# Side-chain changes in a minibinder against a gammaproteobacterial morphogenetic protein

The target is a morphogenetic protein from Gammaproteobacteria, possibly a single domain of it.

Target sequence: MIFNGEMVRAILDGRKTQTRRIIKPQPFDRSQYRRDHQIEIISGRAENGDEIDGLYAYTKSTGGTWDAKCPFGQPGDRLWVRETSGLQVRRDALGGTGEFRVYRASNPDAIRYKTASGETAPIKWVPSIHMPRYASRITLEITDVRVERLKHIPRDGIIAEGYPAERAIDGGDYDQFLWYRDLWESIYGVGSWQANPWIWVIEFKQIK

Starting binder sequence: MKEYTYDEVEEILKEVNEEEAKKLLKEVVEYLKSQGVSKSDIMFFYLLVRDGEFGKKGEEALEYMKKLIEEN

All structures and binding effects here are computed estimates that only experiments could confirm.

## Round 1: D51Y and G52W

The D51Y/G52W variant was predicted to bind far more weakly than the incumbent, the best design so far, which here was the starting sequence.

Binder Asp51, on helix 3, had formed a salt bridge with target Arg181, hydrogen-bonded to Trp193 and Gln194, and rested against Phe177. The binder's neighboring loop residue, Gly52, had only grazed target Lys151 and Gln194. With two aromatics here, no reliable complex emerged. Lost charge and added bulk were both plausible causes.

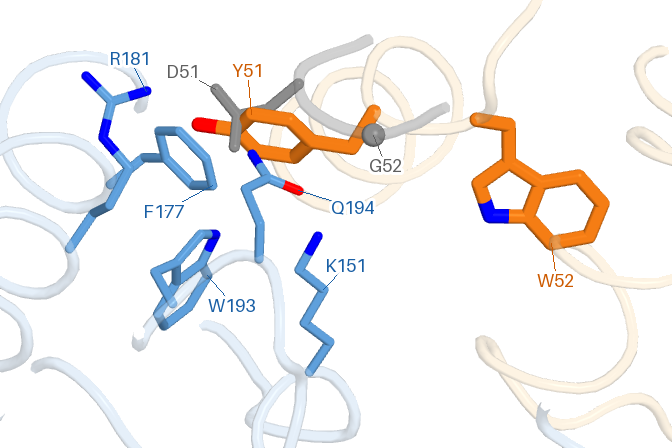
D51Y and G52W overlaid on the earlier pose near target Lys151, Arg181, Trp193 and Gln194, with old side chains gray, new ones orange and target residues blue. These views use one predicted model apiece and draw its polar contacts as dashes; the discussion ignores those that don't recur across predictions.

## Round 2: D7S and D51Y

The modelled interaction of the D7S/D51Y variant lost much of its strength against the incumbent.

Binder Asp7, on helix 1, had held a second salt bridge, to Arg149 on a target strand. It also touched target Tyr33 and hydrogen-bonded to His152 and Asn196. Serine and tyrosine can form hydrogen bonds, but neither offers arginine a negative charge. The variant had no dependable placement, and the blame could not be divided between the changes.

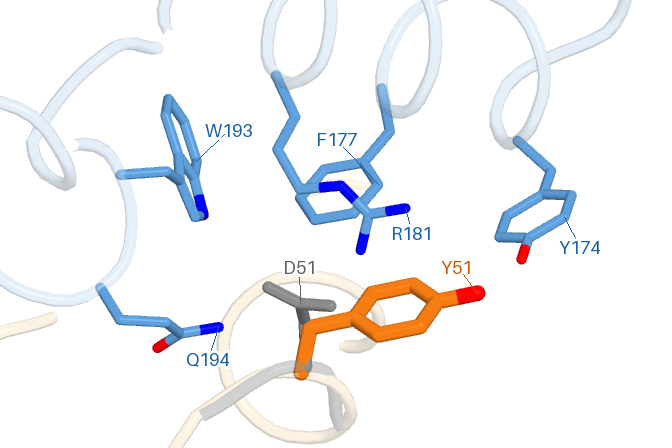
D51Y overlaid on the earlier pose, near target Phe177, Arg181, Trp193 and Gln194.

## Round 3: G52Q

For the G52Q variant, expected binding was much weaker than the incumbent's.

Binder Gly52's marginal contacts with target Lys151 and Gln194 hardly explained this, and the variant's binding mode was too uncertain to read. Glycine allows backbone angles that other residues resist, so the loop after helix 3 may have needed that freedom, or simply lacked room for a side chain.

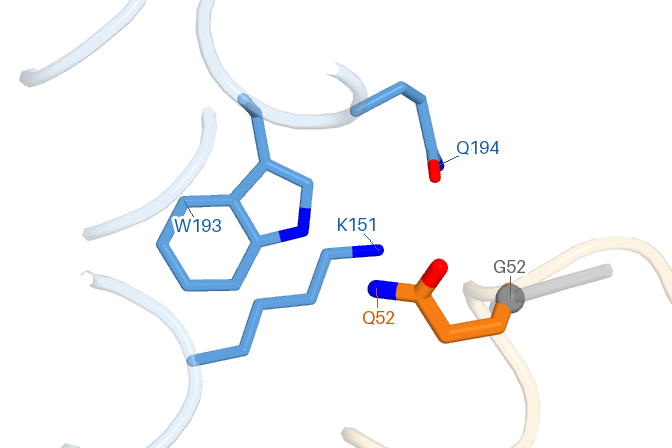
G52Q overlaid on the earlier pose, near target Lys151, Trp193 and Gln194.

## Round 4: L47K

In silico, L47K sharply lowered affinity for the target.

Binder Leu47, on helix 3, had nestled against target Asp173, Tyr174 and Phe177. Lysine might seem a natural partner for that aspartate, yet no convincing complex formed. With two aromatic rings lining the site, a flexible, charged side chain was probably a poor substitute for nonpolar surface.

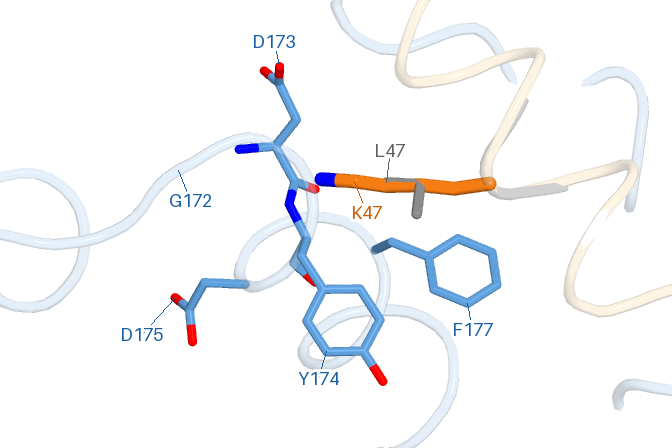
L47K overlaid on the earlier pose, near target Asp173, Tyr174 and Phe177.

## Round 5: D51Q

Set against the incumbent, the D51Q variant was predicted to bind far more weakly.

Glutamine is polar, but longer than aspartate and neutral, so it could not replace binder Asp51's salt bridge to target Arg181. The variant could not be placed reliably. Because this change came alone, it showed that position 51 mattered in itself, probably through charge and the short reach to target Trp193 and Gln194.

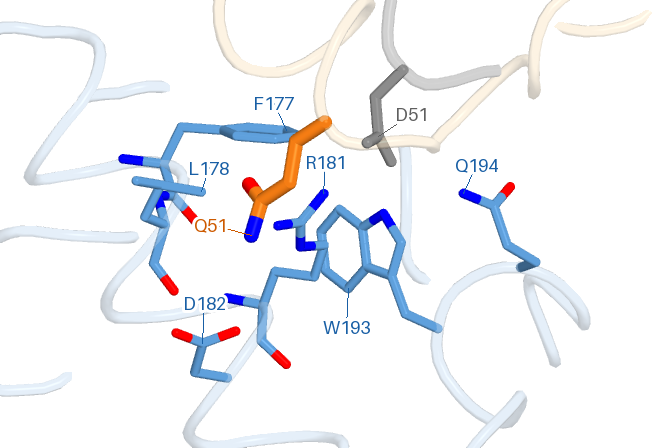
D51Q overlaid on the earlier pose, near target Phe177, Arg181, Trp193 and Gln194.

## Round 6: D7E and R50V

The computed interaction of the D7E/R50V variant fell far short of the incumbent's.

Glutamate kept the charge of binder Asp7 but added a methylene, which could have misaligned it with target Arg149, His152 and Asn196. Binder Arg50 had only brushed target Tyr174, though the branched valine is a poorer helix former and might have unsettled helix 3. With no trustworthy structure, neither cause could be singled out.

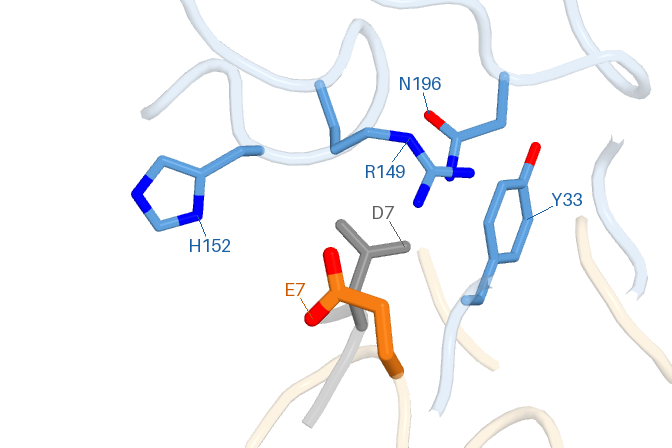
D7E with target Tyr33, Arg149, His152 and Asn196.

## Round 7: D41V

With D41V, binding was expected to be far weaker than the incumbent's.

Binder Asp41, on helix 3, had just one interaction across the interface, a salt bridge to Arg155 on a target helix. Valine has no charge to offer, and the variant found no well-defined position on the target. This suggested that the ion pair was an important anchor.

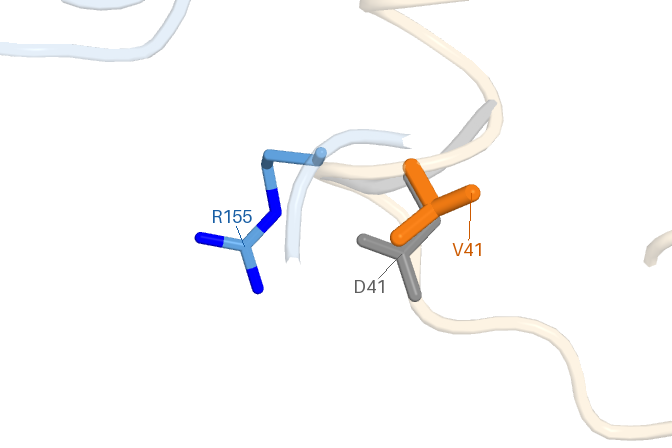
D41V overlaid on the earlier pose, beside target Arg155.

## Round 8: F44M

In the calculations, F44M greatly reduced affinity.

Binder Phe44 had projected from helix 3 against target Pro154, Arg155, Ile158 and Phe177. Methionine is hydrophobic too, but it left no credible complex. The likely lesson was about shape: a slim, flexible chain could not cover this patch as a broad, rigid ring had.

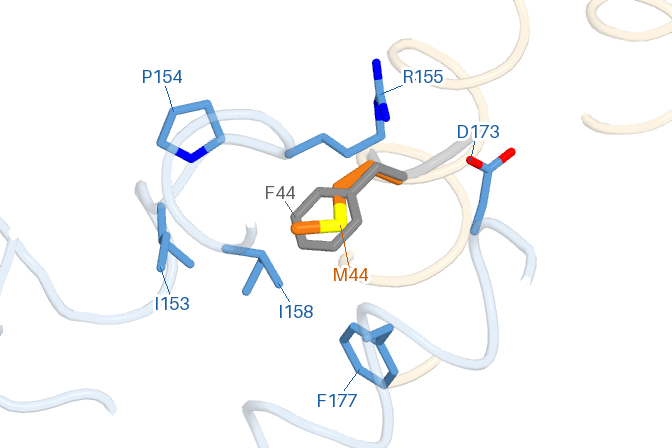
F44M overlaid on the earlier pose, among target Pro154, Arg155, Ile158 and Phe177.

## Round 9: T5Y

Next to the incumbent, the T5Y variant was modelled as a much weaker binder.

Binder Thr5, in the loop before helix 1, had leaned on target His152. The tyrosine variant had no reliable binding mode, so the cause remained open. Threonine often caps the start of a helix with its hydroxyl, and losing such a cap might have disturbed nearby binder Tyr6 and Asp7.

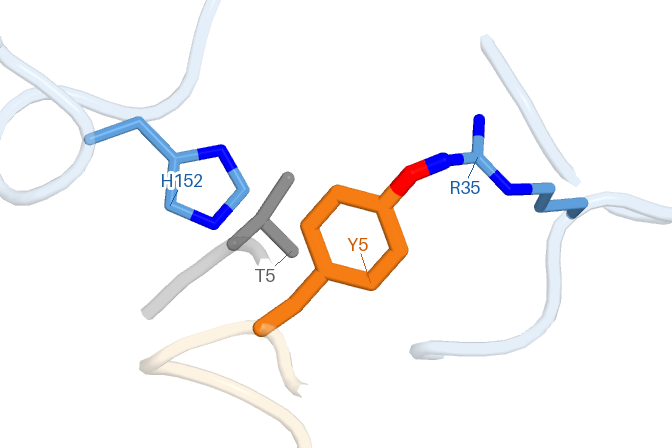
T5Y with target Arg35 and His152.

## Round 10: L32K

The predicted interaction of the L32K variant gained strength over the incumbent, and it became the new incumbent.

Binder position 32, on helix 2, made no lasting target contact as either leucine or lysine. Elsewhere, binder Asp41 added packing against target Arg155, while binder Asp7 lost touch with target Tyr33. That small trade did not explain the gain, which may have arisen within the binder itself.

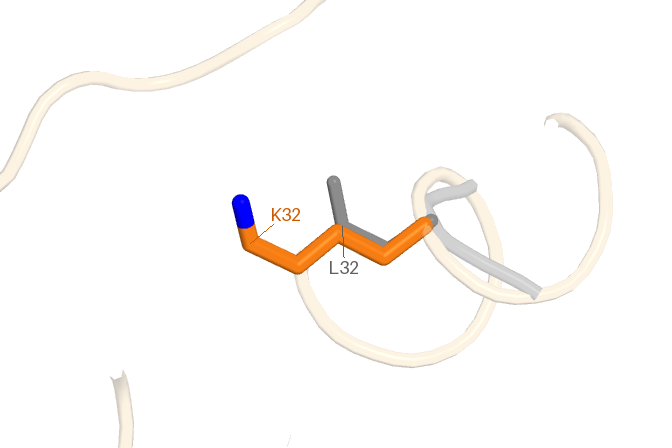
L32K, with no target residue near enough to be drawn.

## Round 11: V37K and R50K

For the V37K/R50K variant, expected binding was stronger than the incumbent's, so both changes were carried forward alongside L32K.

Binder loop position 37 had no persistent target contact before or after, and Lys50 gave up the arginine's faint contact with target Tyr174. The previous round's two contact shifts reversed, and binder Lys2 came close to target Arg35, a normally unfavorable meeting of like charges. None of this accounted for the improvement, and neither change could be credited alone.

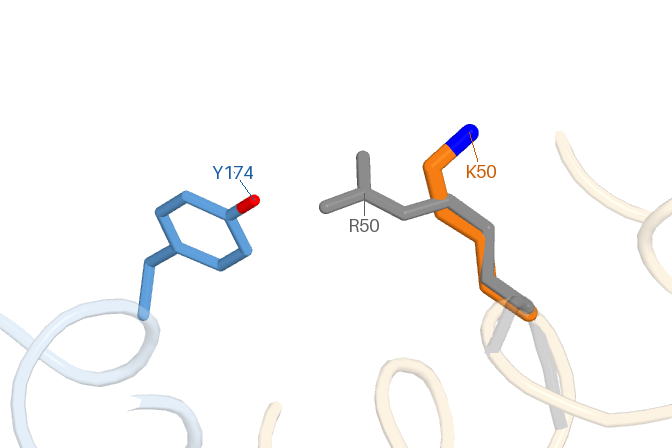
R50K beside target Tyr174.

## Round 12: D51Q

In silico, D51Q on the updated incumbent lowered affinity steeply, and it was discarded.

This time the complex could be read. Binder Gln51 still rested on target Phe177, but the Arg181 salt bridge and the hydrogen bonds to Trp193 and Gln194 were all gone, including the backbone bond. Farther away, binder Glu11 picked up target Arg34, while binder Lys2 and Asp7 drew away from target Arg35 and Tyr33, respectively. Packing alone apparently could not replace the aspartate's polar network.

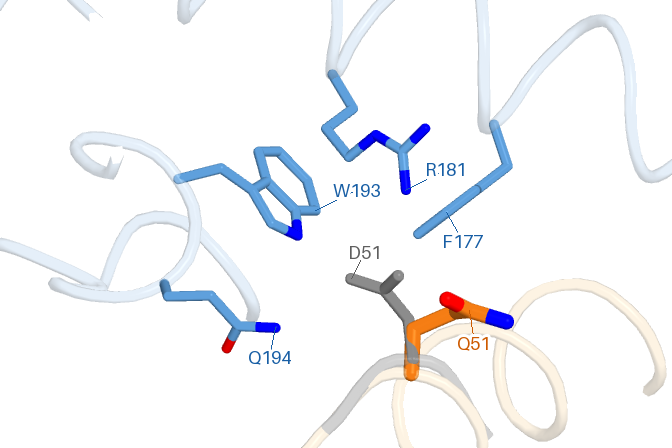
D51Q with target Phe177, Arg181, Trp193 and Gln194.

## Round 13: L47W

Compared with the incumbent, the L47W variant was predicted to bind more tightly, and it took over as incumbent.

Binder Trp47 kept leucine's packing against target Asp173, Tyr174 and Phe177 and added a hydrogen bond to Asp173. Binder Ser40 lost its own bond to that aspartate, and binder Glu8 gained contact with target Arg35. Tryptophan probably succeeded where lysine had not because it combines a broad nonpolar face for the aromatic rings with an NH donor for the acid.

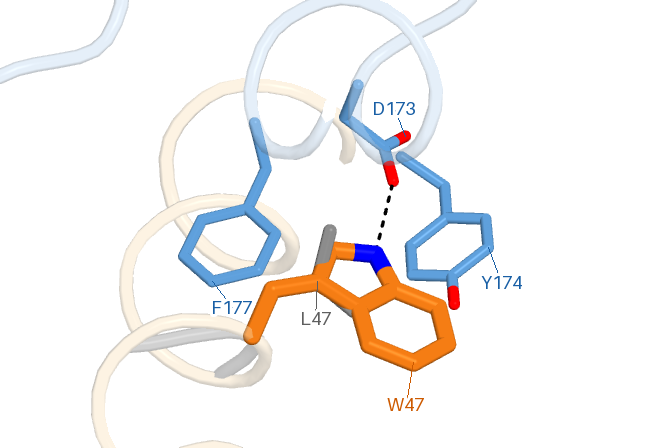
L47W with target Asp173, Tyr174 and Phe177.

## Round 14: D7Y and D41Q

The modelled interaction of the D7Y/D41Q variant was drastically weaker than the incumbent's.

The salt bridges from binder Asp7 to target Arg149 and from binder Asp41 to target Arg155 both vanished, and neither replacement held a stable contact. The binder shifted on the target, and its Thr5, Glu8 and Met43 left target His152, Arg35 and Asp173, respectively. Together, the two acids had probably helped hold helices 1 and 3 in register with the target.

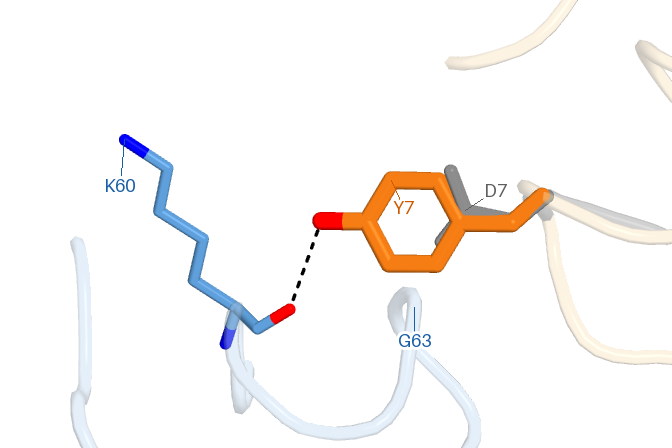
D7Y with the old binder overlaid on the new pose, near target Lys60 and Gly63.

## Round 15: T5I and D41E

For the T5I/D41E variant, expected binding fell well below the incumbent's, by a large margin.

Binder Ile5 still lay against target His152, although it lacked a hydroxyl for helix capping. Binder Glu41 kept the negative charge but only skimmed target Arg155, with no salt bridge. Binder Glu8 also lost target Arg35. The broken ion pair suggested that side-chain length mattered at position 41, but T5I could have contributed.

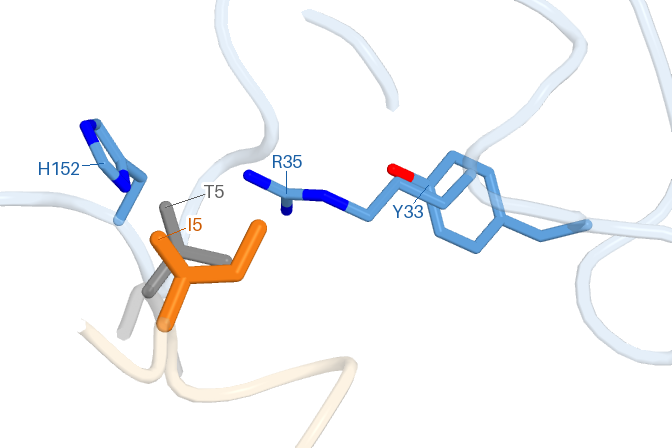
T5I with target Tyr33, Arg35 and His152.

## Round 16: I12Q and D41Y

In the calculations, I12Q with D41Y lowered affinity, and the incumbent stayed.

Binder Tyr41 traded the salt bridge to target Arg155 for packing against Pro154. On binder helix 1, Gln12 lost isoleucine's slight contact with target Arg35, and Glu8 left that arginine too. The drop was milder than with the other position 41 variants, perhaps because the ring offered partial compensation, though the second change blurred the comparison.

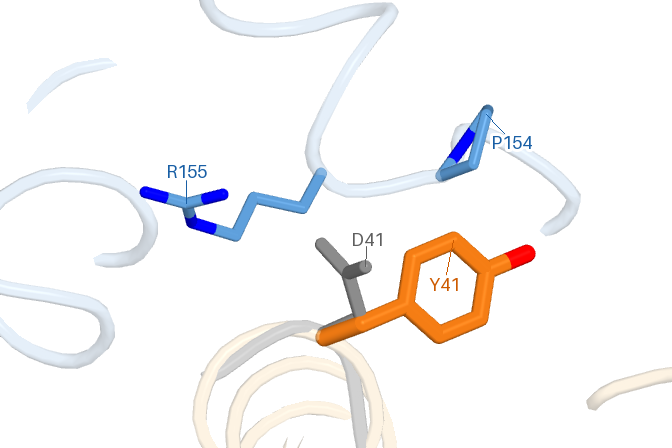
D41Y with target Pro154 and Arg155.

## Round 17: D7E

Against the incumbent, the D7E variant was predicted to bind more weakly, and it was dropped.

Binder Glu7 still touched target Arg149 and hydrogen-bonded to Asn196, but it lost the Arg149 salt bridge and the contact with Tyr33. Since the charge was unchanged, the extra methylene most likely put the carboxylate out of position.

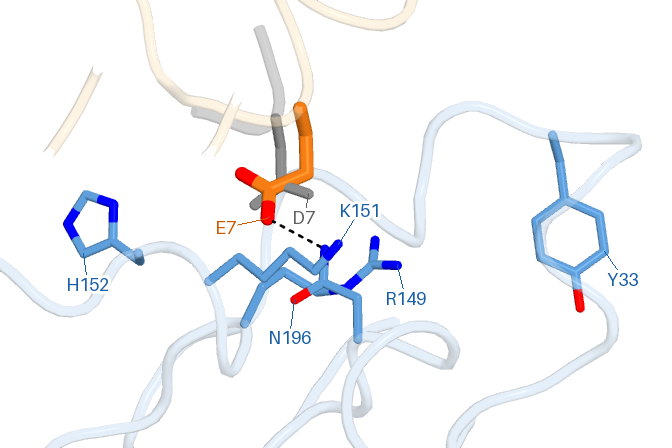
D7E with target Tyr33, Arg149, His152 and Asn196.

## What the predictions favor

The best design came from round 13 and carried L32K, V37K, L47W and R50K. Its interface was modelled with confidence, and it was predicted to bind far better than the start.

Final binder sequence: MKEYTYDEVEEILKEVNEEEAKKLLKEVVEYKKSQGKSKSDIMFFYWLVKDGEFGKKGEEALEYMKKLIEEN

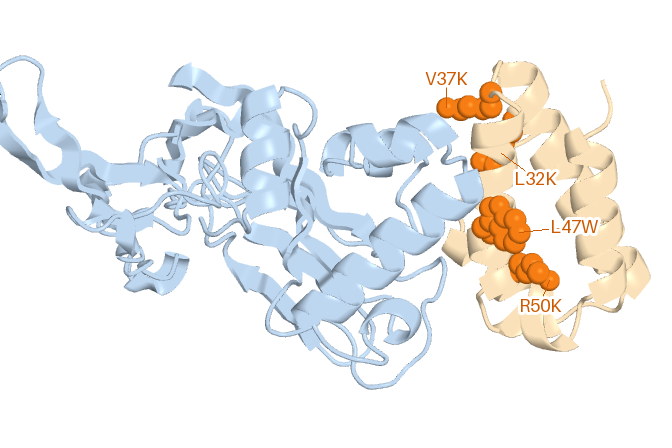
The final complex, with the target pale blue, the binder pale orange and side chains that differ from the start as orange spheres.

The predictions favored three short acids on the binder, each facing a target arginine: Asp7 with Arg149, Asp41 with Arg155, and Asp51 with Arg181. Asp7 also hydrogen-bonded to target Asn196, and Asp51 to Trp193 and Gln194.

Binder helix 3 supplied the nonpolar center, with Phe44, Trp47 and Leu48 all meeting target Phe177. Position 44 favored an aromatic ring over methionine, and position 47 a large ring able to donate a hydrogen bond to target Asp173. Leu48 was never varied. Lysines at binder positions 32, 37 and 50 accompanied predicted gains without steady target contacts, so they offered no clear interface rule.

The predictions argued against neutralizing any of the three aspartates, lengthening Asp7 or probably Asp41 to glutamate, and placing lysine at position 47. They also favored leaving binder Thr5 and Gly52 alone, since every variant with a larger residue at either position fared far worse.